Engineer: A histidine on a helix of our target, the CRISPR-associated protein Cas2 from Roseobacteraceae, sits beside an aspartate and about a turn from a glycine and a tyrosine. The binder is a nanobody, numbered sequentially along its chain rather than by an antibody scheme.

The target sequence is: MALFSITYDLVAEKDYDRLTDRLKELDTVKVQLSHWLLSADNSTIEVKDHLAGYIDEDDKLMVIEFSKKPAFTKAFQGTNNWLSRFF

The starting nanobody is: QVQLQESGGGLVQPGGSLRLSCAASGDISIFRVMGWYRQSPGKQRELVATISNKGSILHVYSVKGRFTISRENAKNAWYLQMNSLKPEDTGVYYCHAHRRRSPDSWGQGTQVTVSS

The predicted pose of the binder on its target:
């Protein structure tokens, strides 16, 4: 199992539900407006290629694997509970 | 609209194997993600595996190491090889595909039953 930070910039007026619905069907938590954490038994490239299938060519997507507990000032509700499963 | 049809489902004993096929009515090179979902009785449909247009494969944790997704562009088809089947793998399996700027394509489903 690995942990990933996923961030994106989607061009306005798009159907944001495509990407966010796919993130919801994986073991994820939304931590900021365009930032999710993911637990998966996959490589960074595999995660990126899967998610990239649901965005357009002018959208930006970054996937970063992490192993240490992230530090933050504020995050959406549920972030601490999700993180406690791994740290 | 590309139509999808599953085949290969059936009844199998625990530890057995099945190979599901998804046949597309058109050129699958238009799809950015191709995959399989399943729905067990009383549960929501869940992702099983995907293969991207770049060939990257994603399997969910519960099936990784037992199931293998593959594709054959020349036959407009992709497959799910299911090994070491368990009763909890029982459900209806749907093939699924996503392309830009169109509704996703879904098959009608094929029943897989793992029972002694």
């Amino acid at each position: 199992m690995a942990l990933f930070s996923i961030t994106y910039d989607l061009v306005a007026e798009k159907d944001y539900d495509r990407l966010t619905d796919r993130l919801k069907e994986l073991d994820t938590v939304k931590v900021q407006l365009s930032h999710w954490l993911l637990s998966a038994d996959n490589s960074t490239i595999e995660v990126k290629d899967h998610l990239a299938g649901y965005i357009d060519e002018d959208d930006k997507l970054m996937v970063i694997e992490f192993s240490k507990k992230p530090a933050f000032t504020k995050a959406f509700q549920g972030t601490n509970n999700w993180l406690s499963r791994f740290f | 609209q590309v139509q999808l049809q599953e085949s290969g489902g059936g009844l199998v004993q625990p530890g057995g194997s099945l190979r599901l096929s998804c046949a597309a009515s058109g050129d699958i090179s238009i799809f950015r993600v191709m995959g399989w979902y399943r729905q067990s009785p009383g549960k929501q449909r869940e992702l099983v595996a995907t293969i991207s247009n770049k060939g990257s494969i994603l399997h969910v944790y519960s099936v990784k190491g037992r199931f293998t997704i593959s594709r054959e562009n020349a036959k407009n088809a992709w497959y799910l090889q299911m090994n070491s089947l368990k009763p909890e793998d029982t459900g209806v399996y749907y093939c699924h595909a996503h392309r830009r700027r169109s509704p996703d394509s879904w098959g009608q489903g094929t029943q897989v039953t793992v029972s002694s």

How do they meet?

Analyst: Every structure and binding outcome here is computed, not measured. That histidine, the target's His50, hydrogen-bonds to the binder's Thr50. CDR2 also covers target Asp49, CDR1 lies over Gly53 and Tyr54, and CDR3 reaches Arg18 and Asp56. Framework residues touch the target's Met1, Glu25 and Asp41.

Engineer: If you try Ser102→Glu in the binder, what outcome would you anticipate?

Analyst: Essentially no predicted change, so the starting design stays. This CDR3 serine only grazes target Arg18. Glutamate could in principle pair with that arginine, but it finds no lasting partner.

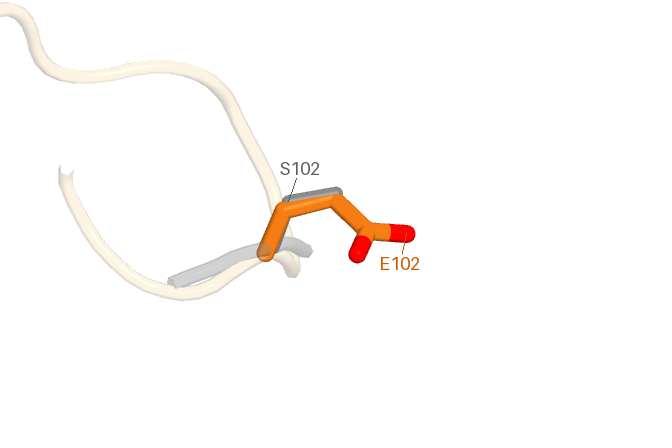
Ser102→Glu, with the old side chain gray and the new one orange; target residues, blue in these close-ups, are too distant to appear here. Dashes in these pictures mark polar contacts in a single prediction; the text counts only contacts that most of the models share.

Engineer: Is Ile57→Thr + His59→Thr + Ser102→Thr harmful or helpful to the complex?

Analyst: Helpful, by prediction, and it becomes the running best. Before and after, binder position 57 skims the target's Asn42 and Glu46, position 59 skims Asn42, and position 102 skims Arg18. Framework Lys64 even loses its salt bridge to target Asp41. The contacts don't explain the gain, and no single mutation can claim it.

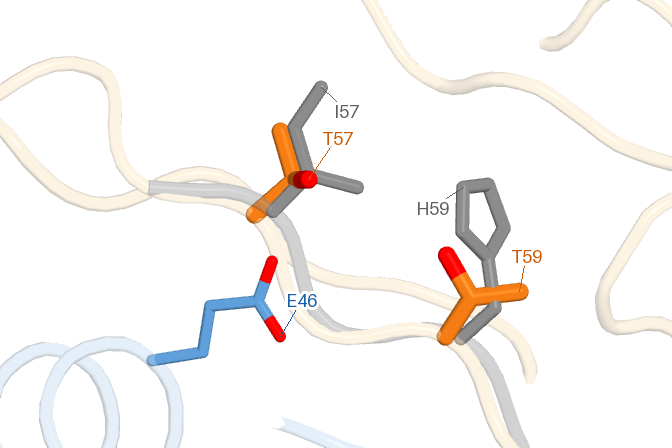
Ile57→Thr + His59→Thr, near target Glu46.

Engineer: Would swapping the running best for the Ser52→Leu variant improve our hit?

Analyst: No, a large predicted setback. The CDR2 serine rests against target Asp49, and leucine reaches His50 as well. But the binder's Ser56 loses its hydrogen bond and packing with Asp49, which new contacts with the target's Arg22 and Leu26 don't offset. The bulkier side chain probably pushes the loop out of place.

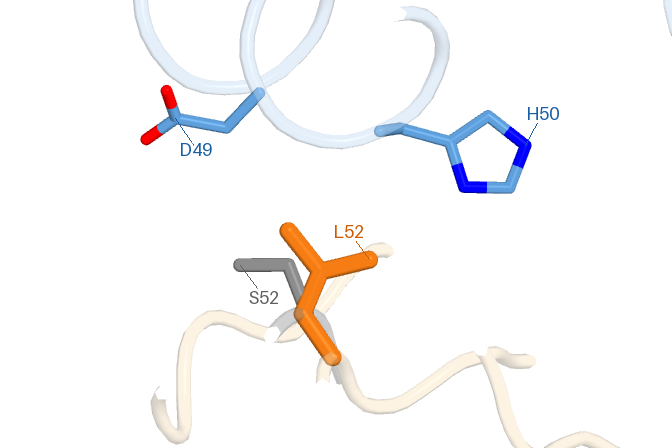
Ser52→Leu, with target Asp49 and His50.

Engineer: Would Thr50→Tyr + Arg100→Lys be a gain or a loss?

Analyst: A large predicted loss, with no reliable docking arrangement. In the running best, Thr50 packs and hydrogen-bonds with target His50, while Arg100 forms salt bridges with the target's Asp56 and Glu57. Lysine keeps the charge, so I suspect the tyrosine ring doesn't fit, but the two aren't separated.

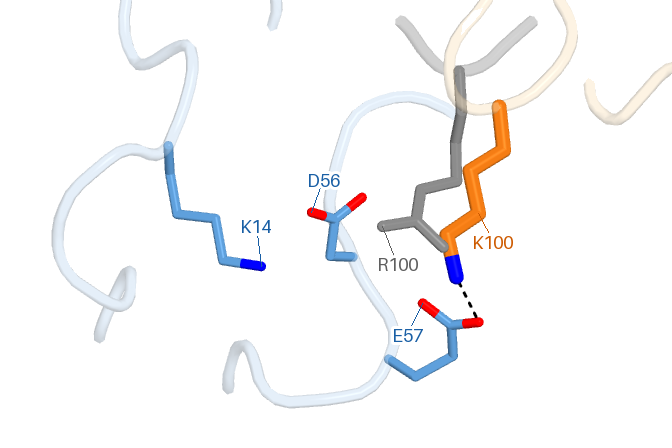
Arg100→Lys, with target Lys14, Asp56 and Glu57.

Engineer: Verdict on Leu58→His + Thr59→Trp?

Analyst: Strongly detrimental in the prediction. Histidine keeps leucine's contacts with the target's Asn42 and His50, and Trp59 adds a backbone hydrogen bond to Asn42. However, binder Ser52 comes off target Asp49, and binder Tyr61 comes off Met1. Either the more polar residue at 58 or the bulk at 59 could be unsettling CDR2.

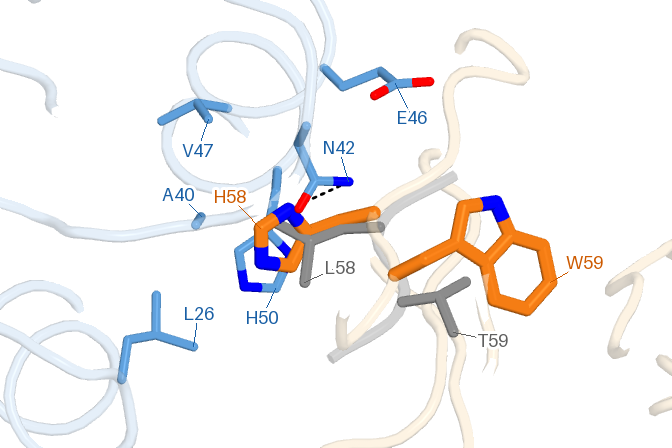
Leu58→His + Thr59→Trp, with target residues including Leu26, Asn42 and His50.

Engineer: What would you anticipate from Thr59→Val?

Analyst: Essentially no change in predicted binding, so threonine stays. The two are similar in shape and both just brush target Asn42, which suggests the hydroxyl contributes little.

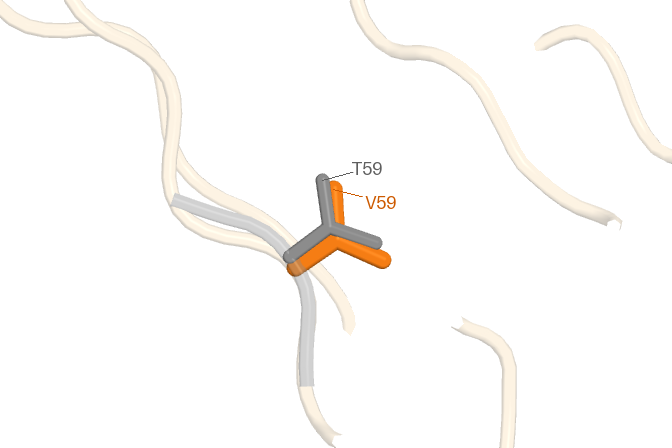
Thr59→Val, with no target residue near enough to draw.

Engineer: Is His98→Ile harmful or helpful?

Analyst: Very harmful, the model predicts. This CDR3 histidine lies against the target's Arg18 and Tyr54, and isoleucine keeps only Tyr54. New hydrogen bonds, from binder Tyr37 to target Arg22 and from the binder's Arg99 backbone to Arg18, don't rescue it. A flat, polar ring probably suits the space between arginine and tyrosine better than a branched hydrocarbon.

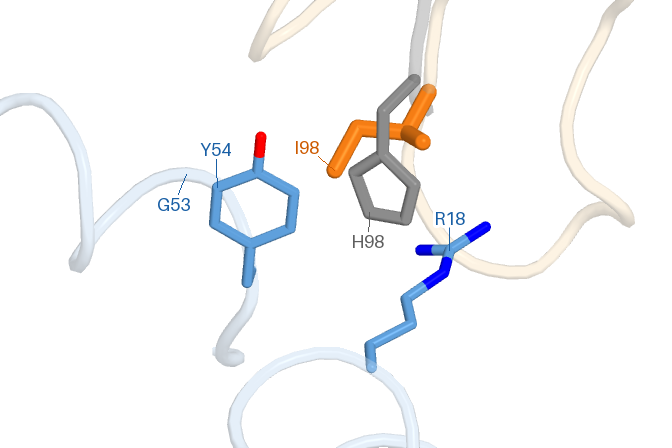
His98→Ile, with target Arg18, Gly53 and Tyr54.

Engineer: Would the Arg32→Glu variant improve on the running best?

Analyst: No, it's predicted to be a lateral change, and we keep arginine. Both residues cover target Gly53, but glutamate can't donate arginine's hydrogen bonds to the backbone of Ala52 and Ile55. The binder's Arg100 takes those over while giving up its salt bridge to target Glu57. That handover may be why the charge reversal is tolerated.

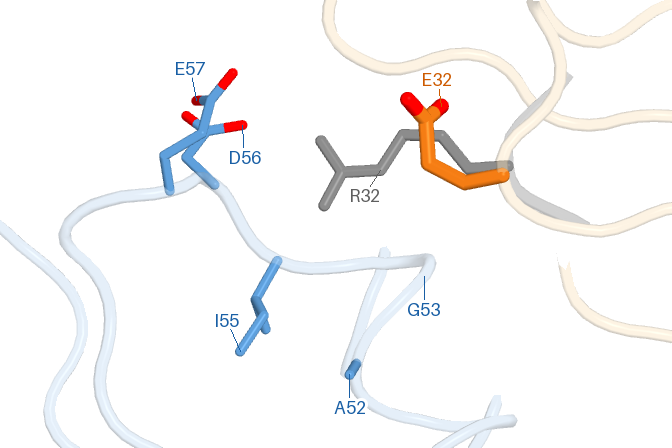
Arg32→Glu, with target Ala52, Gly53 and Ile55.

Engineer: Would Val33→Ile + Arg99→Gln be a gain or a loss?

Analyst: Neither one, by prediction, so neither is kept. Isoleucine retains valine's CDR1 packing against the target's Gly53 and Tyr54 and extends to His50, with no evident benefit. Binder position 99 has no persistent target contact either way.

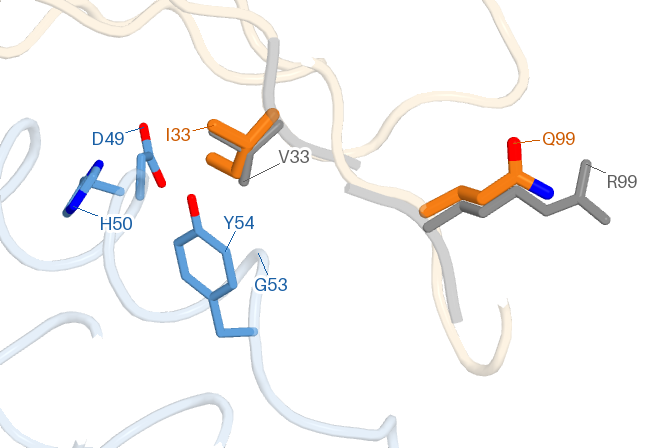
Val33→Ile + Arg99→Gln, with target His50, Gly53 and Tyr54.

Engineer: Verdict on Arg100→Gly + Thr102→Gln?

Analyst: Beneficial in the prediction, and this is the new running best. Glycine gives up the salt bridges to the target's Asp56 and Glu57 and only grazes Arg18, while Gln102 loses threonine's faint touch on Arg18. Binder Arg101 now pairs with Asp56, although it and binder Arg32 sit near the like-charged Arg18. Glycine may let CDR3 settle differently, but the credit belongs to the pair.

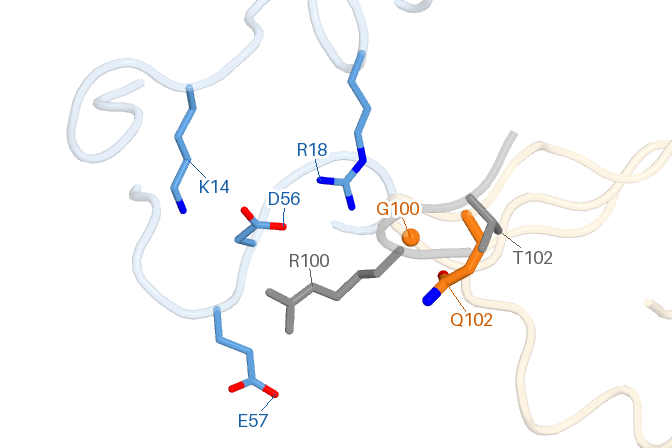
Arg100→Gly + Thr102→Gln, with target Lys14, Arg18, Asp56 and Glu57.

Engineer: If you try Leu58→Phe, what do you anticipate?

Analyst: A predicted improvement, and it joins the running best. Leucine touches the target's Asn42 and His50. Phenylalanine keeps both and also reaches Leu26, Ala40 and Val47. The ring appears to fill a largely hydrophobic pocket that leucine leaves partly empty, and this mutation acts alone.

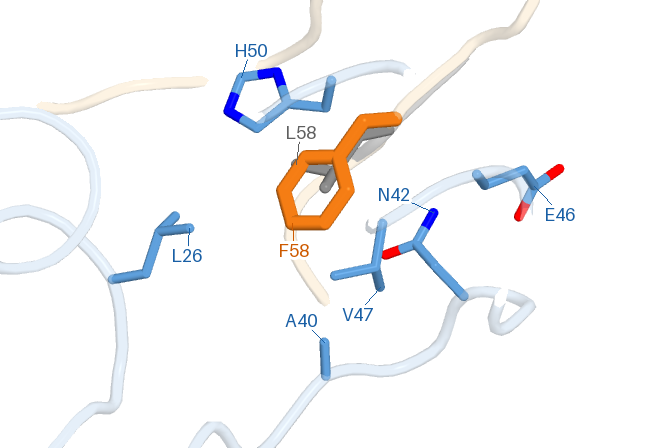
Leu58→Phe, with target Leu26, Ala40, Asn42, Val47 and His50.

Engineer: Is Phe58→Leu + Gly100→Glu harmful or helpful?

Analyst: Very harmful to predicted binding. Leucine withdraws from the target's Leu26, Ala40 and Val47, undoing the previous gain. Glu100 brings a negative charge near target Asp56, and that repulsion probably adds to the cost.

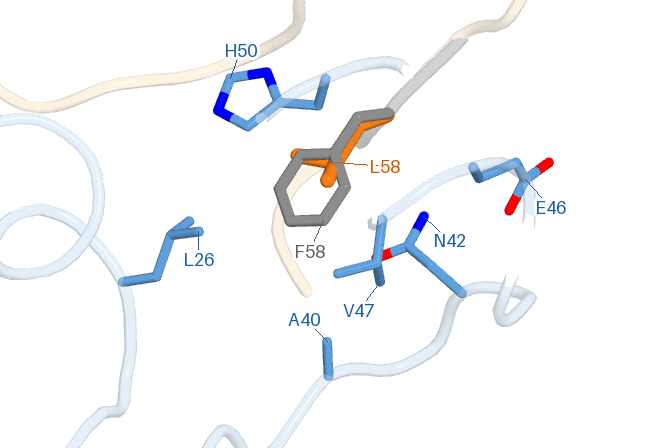
Phe58→Leu, with target Leu26, Ala40, Asn42, Val47 and His50.

Engineer: Would swapping the running best for Thr50→Arg + Phe58→Met + Thr59→Val improve our hit?

Analyst: No, a large predicted setback. Arg50 still hydrogen-bonds to target His50, and adds a salt bridge to Glu25, packing against Tyr54 and a bond to the backbone of Arg22. But it also crowds Arg22's positive charge. Met58 keeps the target's Leu26 and His50 while losing Ala40, Asn42 and Val47. Val59 drifts clear of the target, and binder Ser52 leaves Asp49. Valine was neutral earlier, so the other two mutations are the likelier causes.

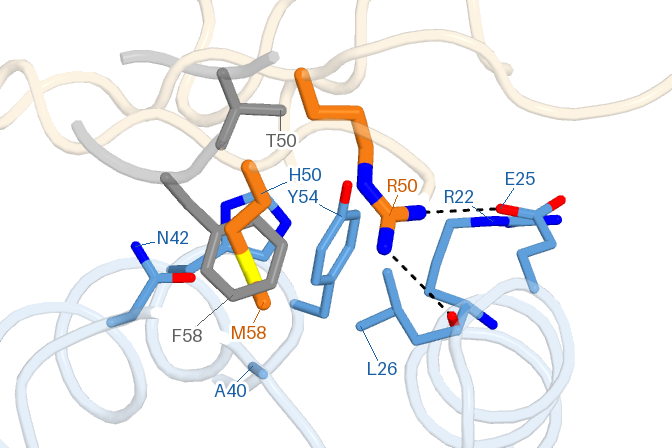
Thr50→Arg + Phe58→Met, with target residues including Arg22, Glu25, Leu26 and His50.

Engineer: Would Ser52→Phe + Phe58→Val be a gain or a loss?

Analyst: A large predicted loss, and the model can't place the binder with any certainty. The pair puts bulk where serine rests on target Asp49 and shrinks the residue filling the pocket by Val47. Both fit earlier losses, but I can't divide the blame.

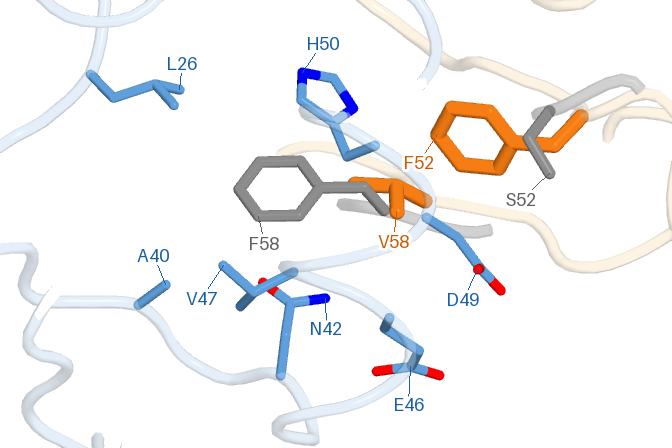
Ser52→Phe + Phe58→Val, with target residues including Val47, Asp49 and His50.

Engineer: Verdict on Lys54→Gly + Ser56→Tyr?

Analyst: Predicted to be detrimental. Glycine removes a positive charge near target Lys48, which looks favorable. Tyrosine lies against the target's Ile45 and Asp49 but loses serine's hydrogen bond to Asp49, and binder Ser52 switches from packing to hydrogen-bonding with that aspartate. The original serine arrangement may fit better, though losing the lysine could also matter.

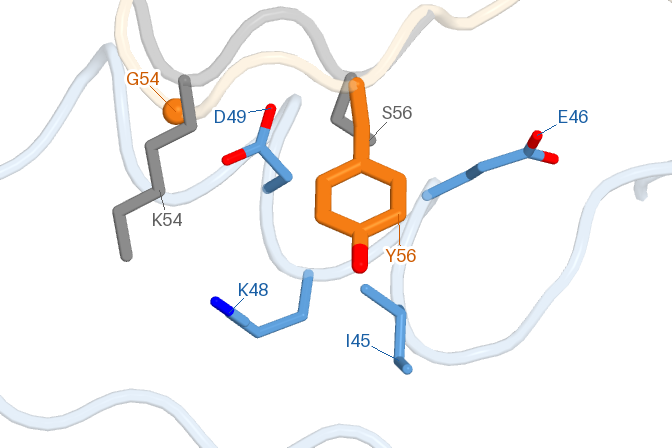
Lys54→Gly + Ser56→Tyr, with target Ile45, Lys48 and Asp49.

Engineer: What would you anticipate from Ser56→Asp + Thr59→Ile?

Analyst: A decline in predicted binding. The new aspartate replaces a hydrogen bond to target Asp49 with a like-charge encounter, the likeliest culprit. Ile59 gains a backbone hydrogen bond to target Asn42, but binder Ser52 loses its packing on Asp49, and binder Arg32 lifts off Gly53.

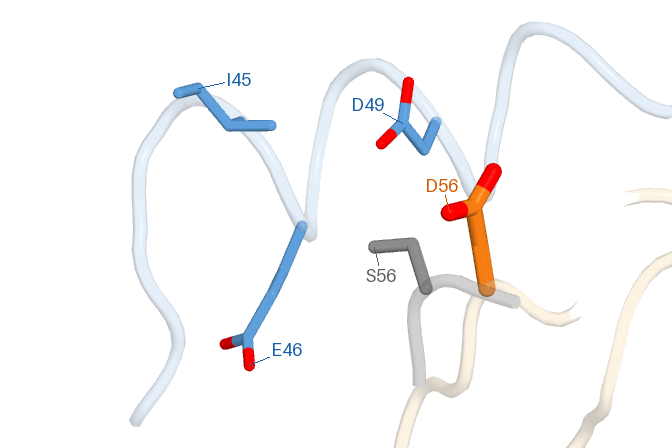
Ser56→Asp, with target Ile45, Glu46 and Asp49.

Engineer: Is Arg32→Leu + Thr57→Arg + Gly100→Asp harmful or helpful?

Analyst: Harmful, by prediction. Leu32 still covers target Gly53 but loses the hydrogen bond to Ala52's backbone. Arg57, like threonine, only skims the target's Asn42 and Glu46. Asp100 gains a salt bridge to target Arg18 but sits near the like-charged Asp56. That echoes the glutamate at this position, though neither acid is isolated.

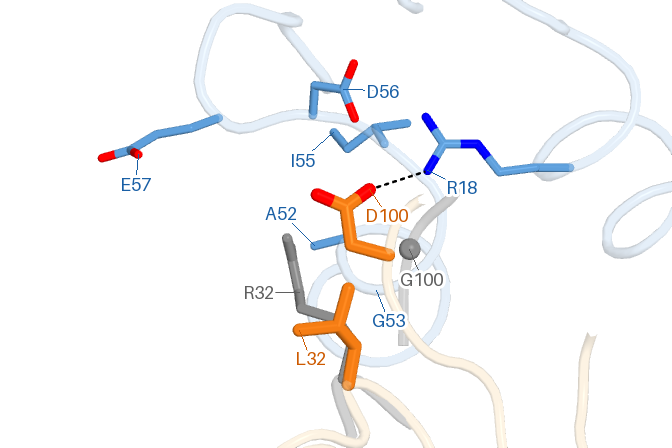
Arg32→Leu + Gly100→Asp, with target residues including Arg18, Ala52, Gly53 and Asp56.

Engineer: Which design comes out best overall?

Analyst: The one carrying Ile57→Thr + Leu58→Phe + His59→Thr + Arg100→Gly + Ser102→Gln relative to the start. Its predicted binding is far better, and its modelled interface is confident.

Its sequence is: QVQLQESGGGLVQPGGSLRLSCAASGDISIFRVMGWYRQSPGKQRELVATISNKGSTFTVYSVKGRFTISRENAKNAWYLQMNSLKPEDTGVYYCHAHRGRQPDSWGQGTQVTVSS

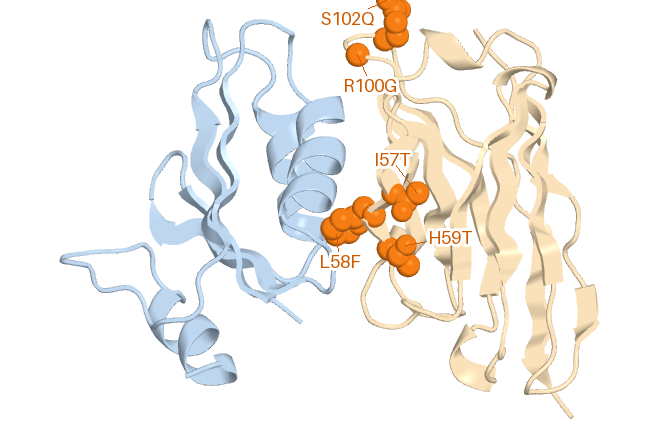
The final complex, with the target pale blue, the binder pale orange and side chains that differ from the start as orange spheres.

Engineer: So what does this target want from a binder?

Analyst: The predictions favor phenylalanine at binder position 58, filling the pocket formed by the target's Leu26, Ala40, Asn42, Val47 and His50. They favor small hydroxyl side chains along the adjoining helix: Thr50 against target His50, and Ser52 and Ser56 against Asp49. In CDR3, they favor His98 between the target's Arg18 and Tyr54, and glycine at 100, kept together with Gln102, while Arg101 pairs with target Asp56.

In the binder, Val33 and Arg32 cover target Gly53, and framework Tyr37, Tyr61 and Lys64 hold the edges. Binder positions 57, 59, 99 and 102 make little direct contact.

The predictions argue against bulk at binder position 52 and, with evidence only from combined mutations, against large residues at 50 or 56 and acids facing the target's Asp49 or Asp56. They also disfavor smaller or more polar residues at 58. Extra contacts or salt bridges alone don't make a better predicted binder here when they disturb the close fit around target Asp49 and His50.